The surface covered by this 71-residue minibinder lay on a bacterial polymerase beta nucleotidyltransferase domain-containing protein, where loops, helices and strands presented a patch of aromatic side chains bordered by charged ones. All structures and outcomes described here were computed, so the verdicts reflect predicted interfaces and not measured affinities.

Target sequence: MEEFYHNLITEKSFQTLQDIRKKLDFILIGGWAVFLYTKSLKSKDIDIIVDFNVLEKIRLKFDLKKNERLKKYEIKIENTDIDIYVPFFSELGLPVEAIKSSVVSLEGFNVPSIEALLLLKLFAYSERKGTLKGKKDIIDIFSLLQTRSINWQEYKGIVKKYNFKAQSKELESILKTQRQVKELGLLSHKFSQLKKEVLEGLSTGSFDKQT

Starting binder sequence: DLIATLSPRSFRQFRQFAAVVGPDDGDDDGDDRFNRASFTRNDDGSWTVTASSKRNKKLLRRFLRQLRRQQ

Here is the predicted structure of the unmutated complex.
């Protein structure tokens, strides 16, 4: 029963996401952006970055609520929660300008590069470890890792430029403590192999650092 | 007082940020309305922003922190 209702909620969320894509200019982040790269775990919530002019358009049409503690704005469309992030107010770990410079198009959406998205997830996880959202963040992190599409030289470049060493240390800590990700079929041997590949990508002295 | 000197570009960004983020604060403190940020254009085209109120200091600090991360 709960699994059936969860599927209805995520399907409604995706329909809402498709509808707002037609009407608003935004960068998609969070669980739906991860899903576009991975096709793994669907999301209940929609997370978007908008510029100030788009936020004002949203304010005129919707009951826009400011969340000062979480440094975001919130609206709800037909029971789907939409979290809205803006430059200079929101704290995502990377400045919005850096996220914008990494944007690519996936399935008609503007999304960060996979490397920037991983770093955004690591920051979100660091803020909410031990919660249900933190558990989903772990699944999302490993779903990105298992694509084997991360350019570790690009990842390290972002970490260095924006001083993201704490979040990169968080990735190493996750790799040391996590034993499996059942939701992704990452058990025993598959998990150990992925972990080894990620640790090799993170290490210094790799030939990939020079490319 | 918190004082910052901003390039013309950063000043425009600060103006947009303050206009959009500042006024939807639910903290209605009438005394803070008399302690608004002041703006002075310098001879080189830059802007000096002086924030005196608690609210305006918070906005300027938040802006400056994020501006530094873009470099």
């Amino acid at each position: 029963m709960e699994e059936f209702y969860h599927n209805l909620i995520t399907e409604k969320s995706f329909q809402t996401l498709q509808d707002i894509r037609k009407k608003l200019d935004f960068i998609l982040i969070g669980g739906w952006a991860v899903f576009l790269y991975t096709k793994s775990l669907k999301s209940k919530d929609i997370d978007i970055i908008v510029d100030f002019n788009v936020l004002e358009k949203i304010r005129l049409k919707f009951d826009l609520k400011k969340n000062e503690r979480l440094k975001k704005y919130e609206i709800k469309i037909e029971n789907t929660d939409i979290d809205i992030y803006v430059p200079f107010f929101s704290e995502l770990g990377l400045p919005v300008e850096a996220i914008k410079s990494s944007v690519v198009s996936l399935e008609g959406f503007n999304v960060p590069s996979i490397e920037a998205l991983l770093l955004l997830k690591l920051f979100a996880y660091s803020e909410r470890k031990g919660t249900l959202k933190g558990k989903k963040d772990i699944i999302d992190i490993f779903s990105l890792l298992q694509t084997r599409s991360i350019n570790w030289q690009e990842y390290k470049g972002i970490v260095k430029k924006y001083n993201f060493k704490a979040q990169s240390k968080e990735l190493e800590s996750i790799l040391k403590t996590q034993r499996q990700v059942k939701e992704l079929g990452l058990l025993s041997h598959k998990f150990s192999q992925l972990k080894k590949e990620v640790l090799e990508g993170l290490s210094t002295g790799s030939f990939d650092k020079q490319t | 007082d918190l004082i910052a000197t901003l390039s013309p570009r950063s000043f425009r960004q600060f103006r947009q940020f303050a206009a959009v983020v500042g006024p939807d604060d639910g903290d209605d403190d009438g005394d803070d309305r008399f302690n608004r940020a002041s703006f002075t254009r310098n001879d080189d085209g830059s802007w000096t922003v002086t924030a005196s109120s608690k609210r305006n200091k918070k906005l300027l600090r938040r802006f400056l922190r994020q501006l530094r991360r873009q470099q």

The binder met the target mainly through its first and second helices, with its F17 lying against target F52, F88 and F89. Each variant was made from, and compared with, the working design, meaning the best design up to that point.

The first variant combined R9->I in helix 1 with K58->R in helix 2. R9 had formed a salt bridge with target E97, and K58 with target E68. The variant underperformed in silico and was set aside. It could not be placed reliably on the target. Isoleucine cannot pair with glutamate and arginine reshapes the charged tip at position 58, so either edit may have contributed.

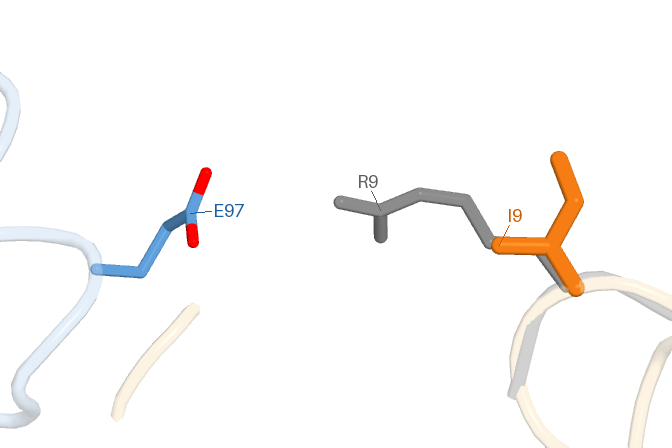
R9->I near target E97, overlaid on the earlier pose, with the old side chain gray, the new one orange and the target residue blue. In every panel, a dashed line is a polar contact in that particular model; the description keeps to bonds found in a majority of the models.

R62->V replaced a helix 2 arginine that paired with target E68 and rested against target F89. Predicted binding was reduced, and R62 was retained. No dependable binding mode emerged, probably because valine has neither the charge for the glutamate nor the reach for the ring.

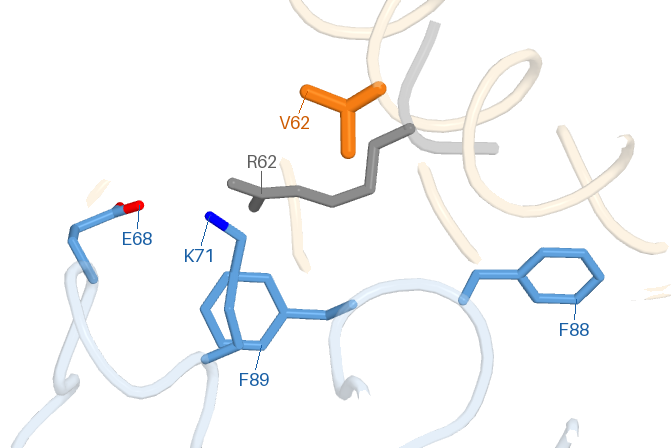
R62->V with target E68, K71, F88 and F89.

K58->Y and Q66->F introduced aromatic rings into helix 2, where the lysine had paired with target E68 and the glutamine had lain against target F88. The calculation disfavored the pair, and neither was kept. The binder's position became uncertain. Lost charge at 58 or crowding at 66 could account for this, but the effects were not separated.

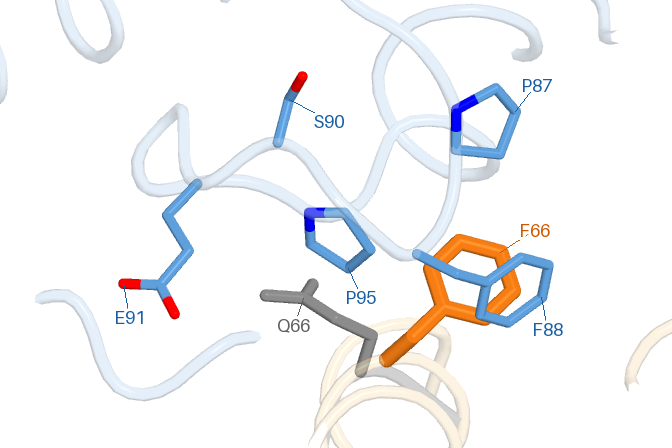
Q66->F overlaid on the earlier pose, with target P87, F88, S90, E91 and P95.

W47->Y altered a residue in the binder's third strand that had no persistent contact with the target. This variant came out ahead in the prediction and became the working design. The tyrosine made no lasting contact either, so the interface contacts did not explain the gain.

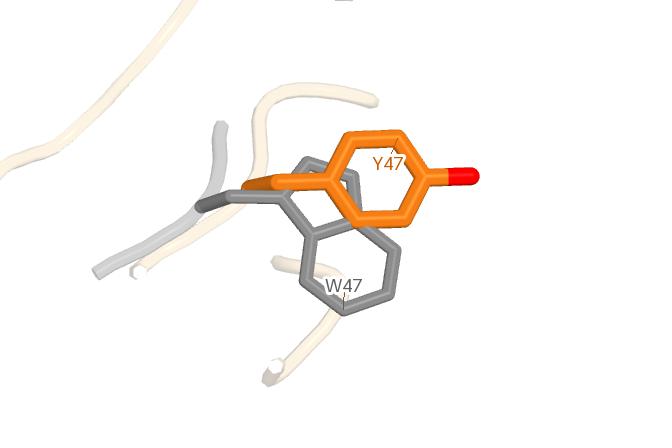
W47->Y, with no target residue near enough to be drawn.

Q13->R and P23->Y were made together in helix 1. Q13 had touched target F88, whereas P23 had no regular partner. The combination came out behind and was dropped. With no trustworthy model of the complex, the loss could not be assigned to either the added charge or the added ring.

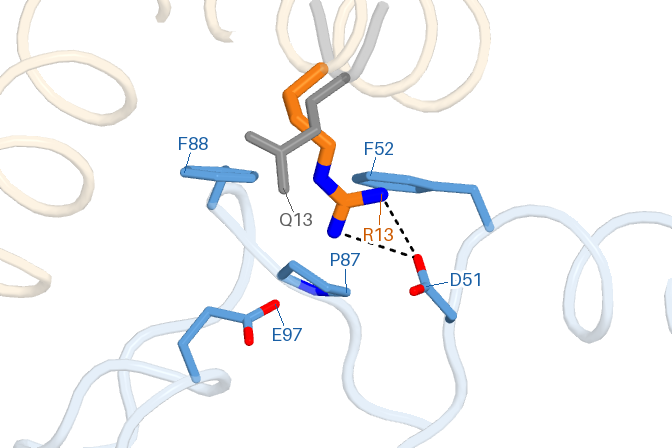
Q13->R with target D51, F52, P87, F88 and E97.

P23->Y was then made alone, again replacing a proline that did not steadily engage the target. Predicted binding was greatly reduced, and the working design stayed as it was. The variant found no well-defined placement. Proline restricts the backbone, and its removal near the end of helix 1 may have carried a structural cost that nothing here offset.

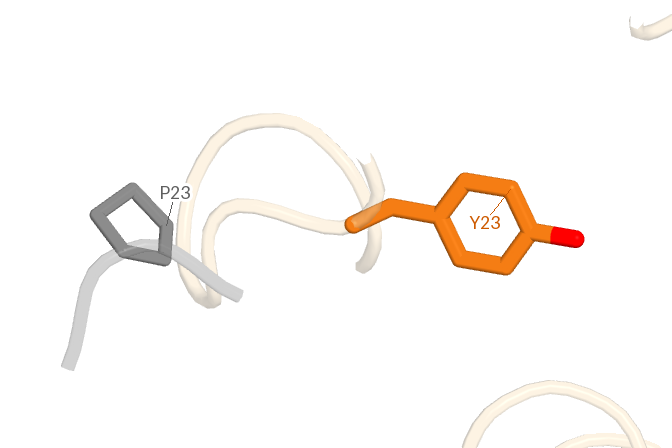
P23->Y overlaid on the earlier pose, with no target residue near enough to be drawn.

The next variant joined P23->Y to A19->R, about one helical turn away. Neither original residue had a consistent target contact. The calculation strongly favored this pair, and both edits were carried forward. R19 formed a salt bridge with target E56, while Y23 lay against target R59 on the same target helix. Since the tyrosine alone had fared poorly, R19 made the difference in this setting, perhaps by holding the helix where the ring could meet the arginine's long side chain.

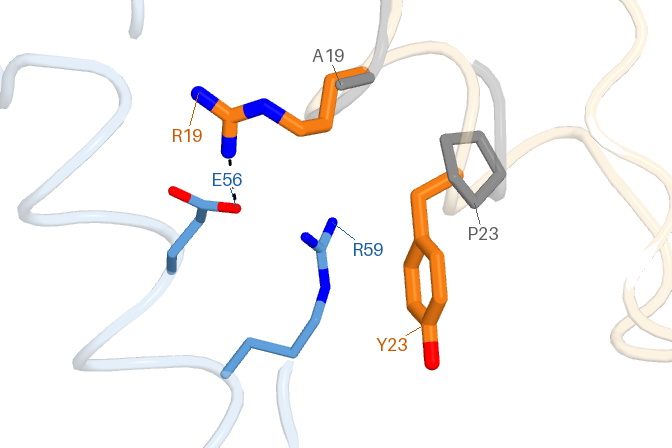
A19->R and P23->Y with target E56 and R59.

V20->E was combined with R62->N. V20 had nestled among target F52, L55 and E56, with a backbone hydrogen bond to target R59, and R62 had engaged target E68 and F89. The variant fell far behind in the prediction and was discarded. Its docking was unresolved. Glutamate plausibly suited neither the hydrophobic patch nor the nearby E56, while asparagine removed the charge at 62.

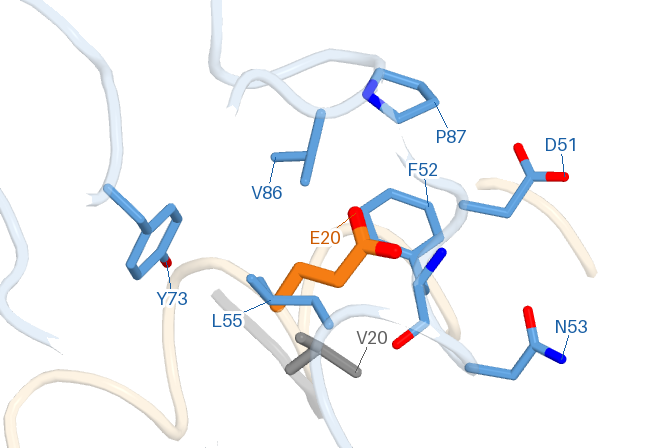
V20->E overlaid on the earlier pose, with target residues including F52, L55, Y73 and V86.

R9->E and R19->A replaced the arginines that paired with target E97 and E56, respectively. Predicted binding declined, so both arginines stayed. Neither new residue held a contact with the target. The loss of charge pairing along helix 1 was the likely cause, although each edit's share was unknown.

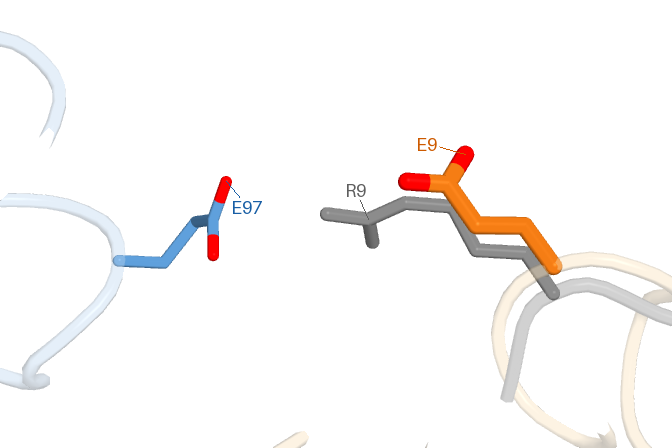
R9->E with target E97.

Q13->T and F63->L changed residues that approached target F88 from different helices. Together they underperformed by a wide margin in silico and were not adopted. No reliable complex was obtained. Smaller side chains may have left F88 poorly covered, and the branched threonine is also less suited to a helix.

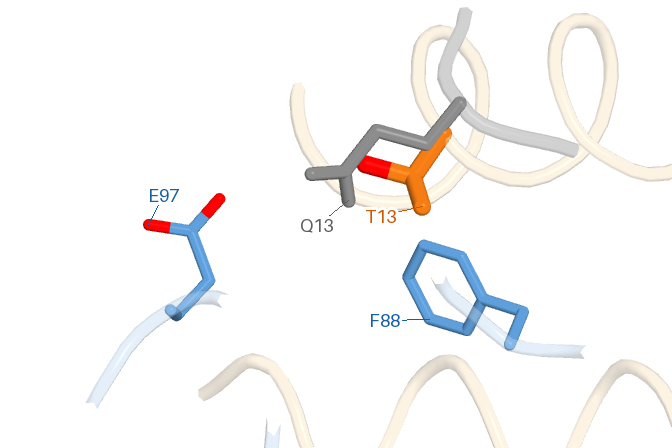
Q13->T overlaid on the earlier pose, with target F88 and E97.

D24->E lengthened a loop residue that by then only grazed target R59 and K66, and the accompanying L67->I reshaped a helix 2 residue lying against target F88. The pair was heavily disfavored by the calculation and left out. No clear binding geometry remained to explain why, although preserving charge and hydrophobicity was evidently not enough.

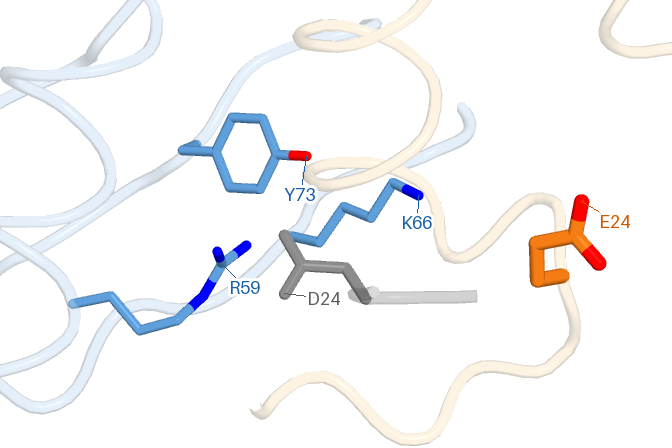
D24->E overlaid on the earlier pose, with target R59, K66 and Y73.

R9->V was paired with K58->R. In the working design, R9 still bridged to target E97, while K58 only brushed target E68. Predicted binding dropped sharply, and neither edit was retained. The binder again lacked a settled position, which could reflect the missing salt bridge, the bulkier group at 58, or both.

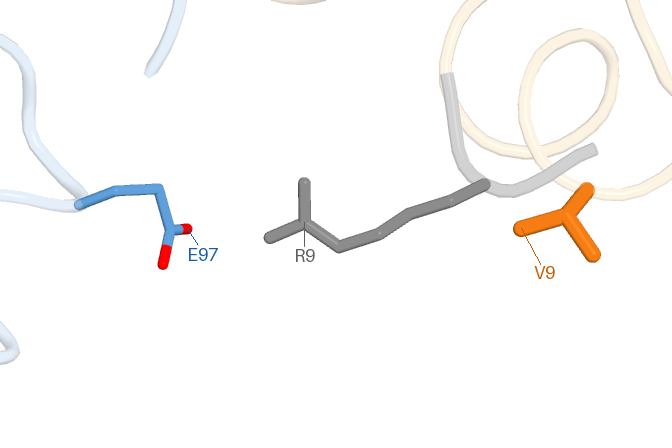
R9->V with target E97.

R19->E and V20->A altered neighbors in helix 1, the first paired with target E56 and the second seated against target F52, L55 and E56. This variant came out far behind and was rejected. Its placement could not be established. Repulsion from E56 and thinner hydrophobic packing were both reasonable explanations.

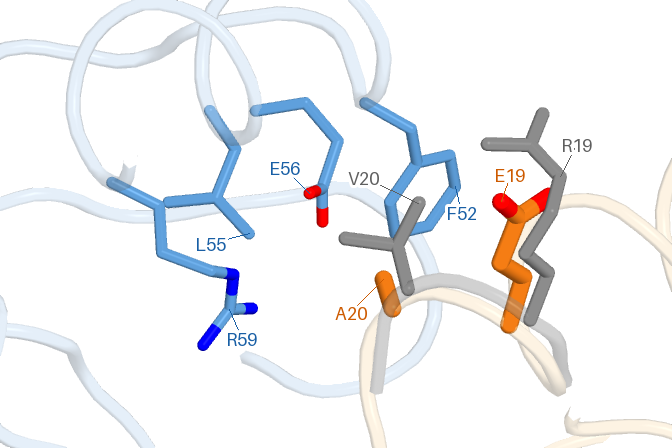
R19->E and V20->A with target F52, L55, E56 and R59.

Q13->R was next combined with Q70->L. Q13 had contacted target F88, and Q70, in helix 2, had lain across target F88, P95 and E97. The variant outperformed the working design in silico and replaced it. R13 formed salt bridges with target D51 and E97 and leaned on F52, despite the nearby positive charge of target K100. L70 kept the glutamine's partners and added target A98.

Elsewhere, binder Q66 gained a hydrogen bond to the backbone of target S90, binder R69 reached target P95 and the backbone of Y162, and binder L67 left target F88. Better charge pairing and a more hydrophobic helix end may both have helped, but neither edit was tested alone.

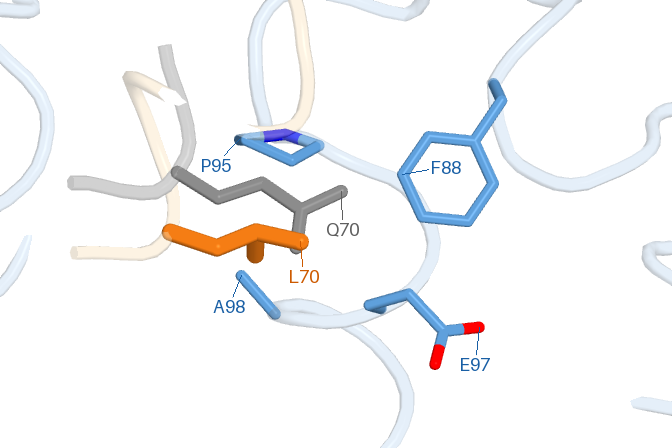
Q70->L with target F88, P95, E97 and A98.

Q66->E and R69->F followed in helix 2. Q66 had touched target F88 and hydrogen-bonded to the backbone of S90, while R69 had touched target P95 and bonded to the backbones of G93 and Y162. The calculation disfavored the variant, leaving the working design in place. E66 lay against target F88 and P95, and F69 against P95 and Y162, but the hydrogen bonds were gone. Binder L70 also lost target P95, although binder D24 gained a salt bridge with target R59. Neither new side chain normally donates a hydrogen bond, and packing apparently did not compensate.

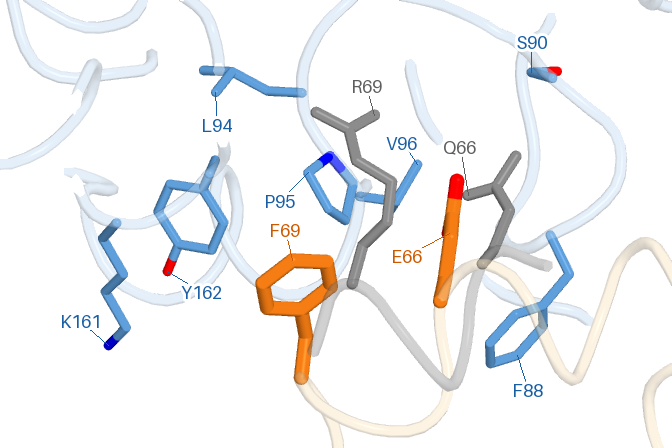
Q66->E and R69->F with target residues including F88, S90, P95 and Y162.

K58->R was made by itself, replacing a lysine that at this stage formed a salt bridge with target E68. Predicted binding was greatly reduced, and the lysine was kept. R58 had no stable partner, and helix 1 lost its R19 pairing with target E56 and its V20 and Y23 contacts with target R59. Instead, V20 made a backbone hydrogen bond to target Y73, binder R62 met target K71, and binder R55 approached the like-charged target K66. These scattered changes suggested that the binder had shifted as a whole.

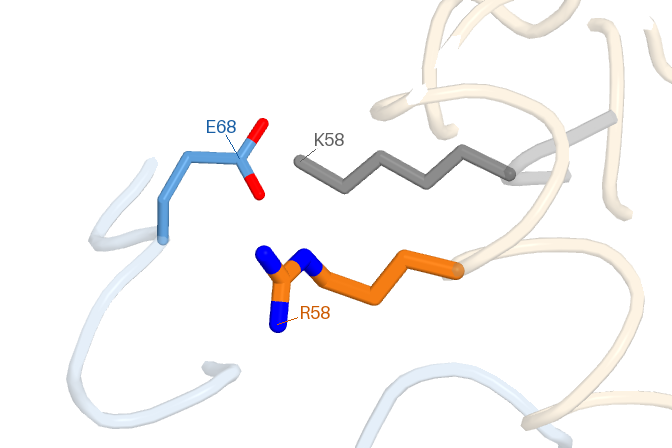
K58->R with target E68.

The best design overall carried Q13->R, A19->R, P23->Y, W47->Y and Q70->L. It came out far ahead of the starting design in the prediction, with a confidently modelled interface.

Final binder sequence: DLIATLSPRSFRRFRQFARVVGYDDGDDDGDDRFNRASFTRNDDGSYTVTASSKRNKKLLRRFLRQLRRLQ

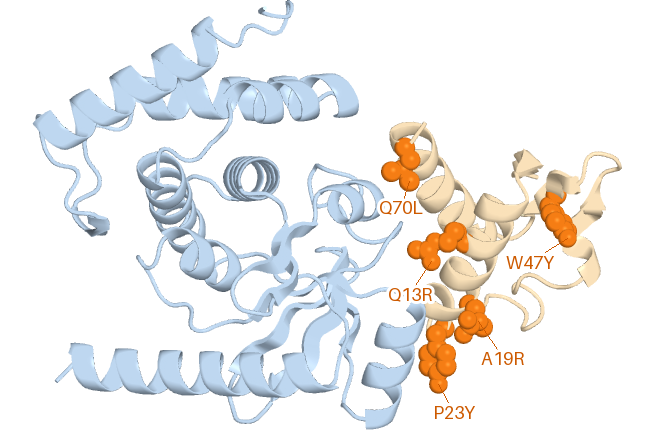
The whole final complex, with the target pale blue, the binder pale orange and the side chains that differ from the start as orange spheres.

The predictions favored a binder that covered target F52, F88, F89 and P95 with hydrophobic side chains, here F17, V20, V21, F63 and L70, although positions 17 and 21 were never varied. Around this center they favored positive residues facing the target's acids: R13 at D51 and E97, R19 at E56, K58 and R62 at E68, and the untested R65 at E91. Hydrogen-bond donors at binder positions 66 and 69 suited the target's exposed backbone. Tyrosine was preferred at 47, off the interface, and was favored at 23 only alongside R19.

The clearest edits to avoid were arginine at 58, valine at 62 and an unaccompanied tyrosine at 23. Paired edits also argued, less specifically, against removing R9, placing acids at 19, 20 or 66, shrinking the side chains at 20 or 63, and assuming that a chemically similar replacement would leave predicted binding intact.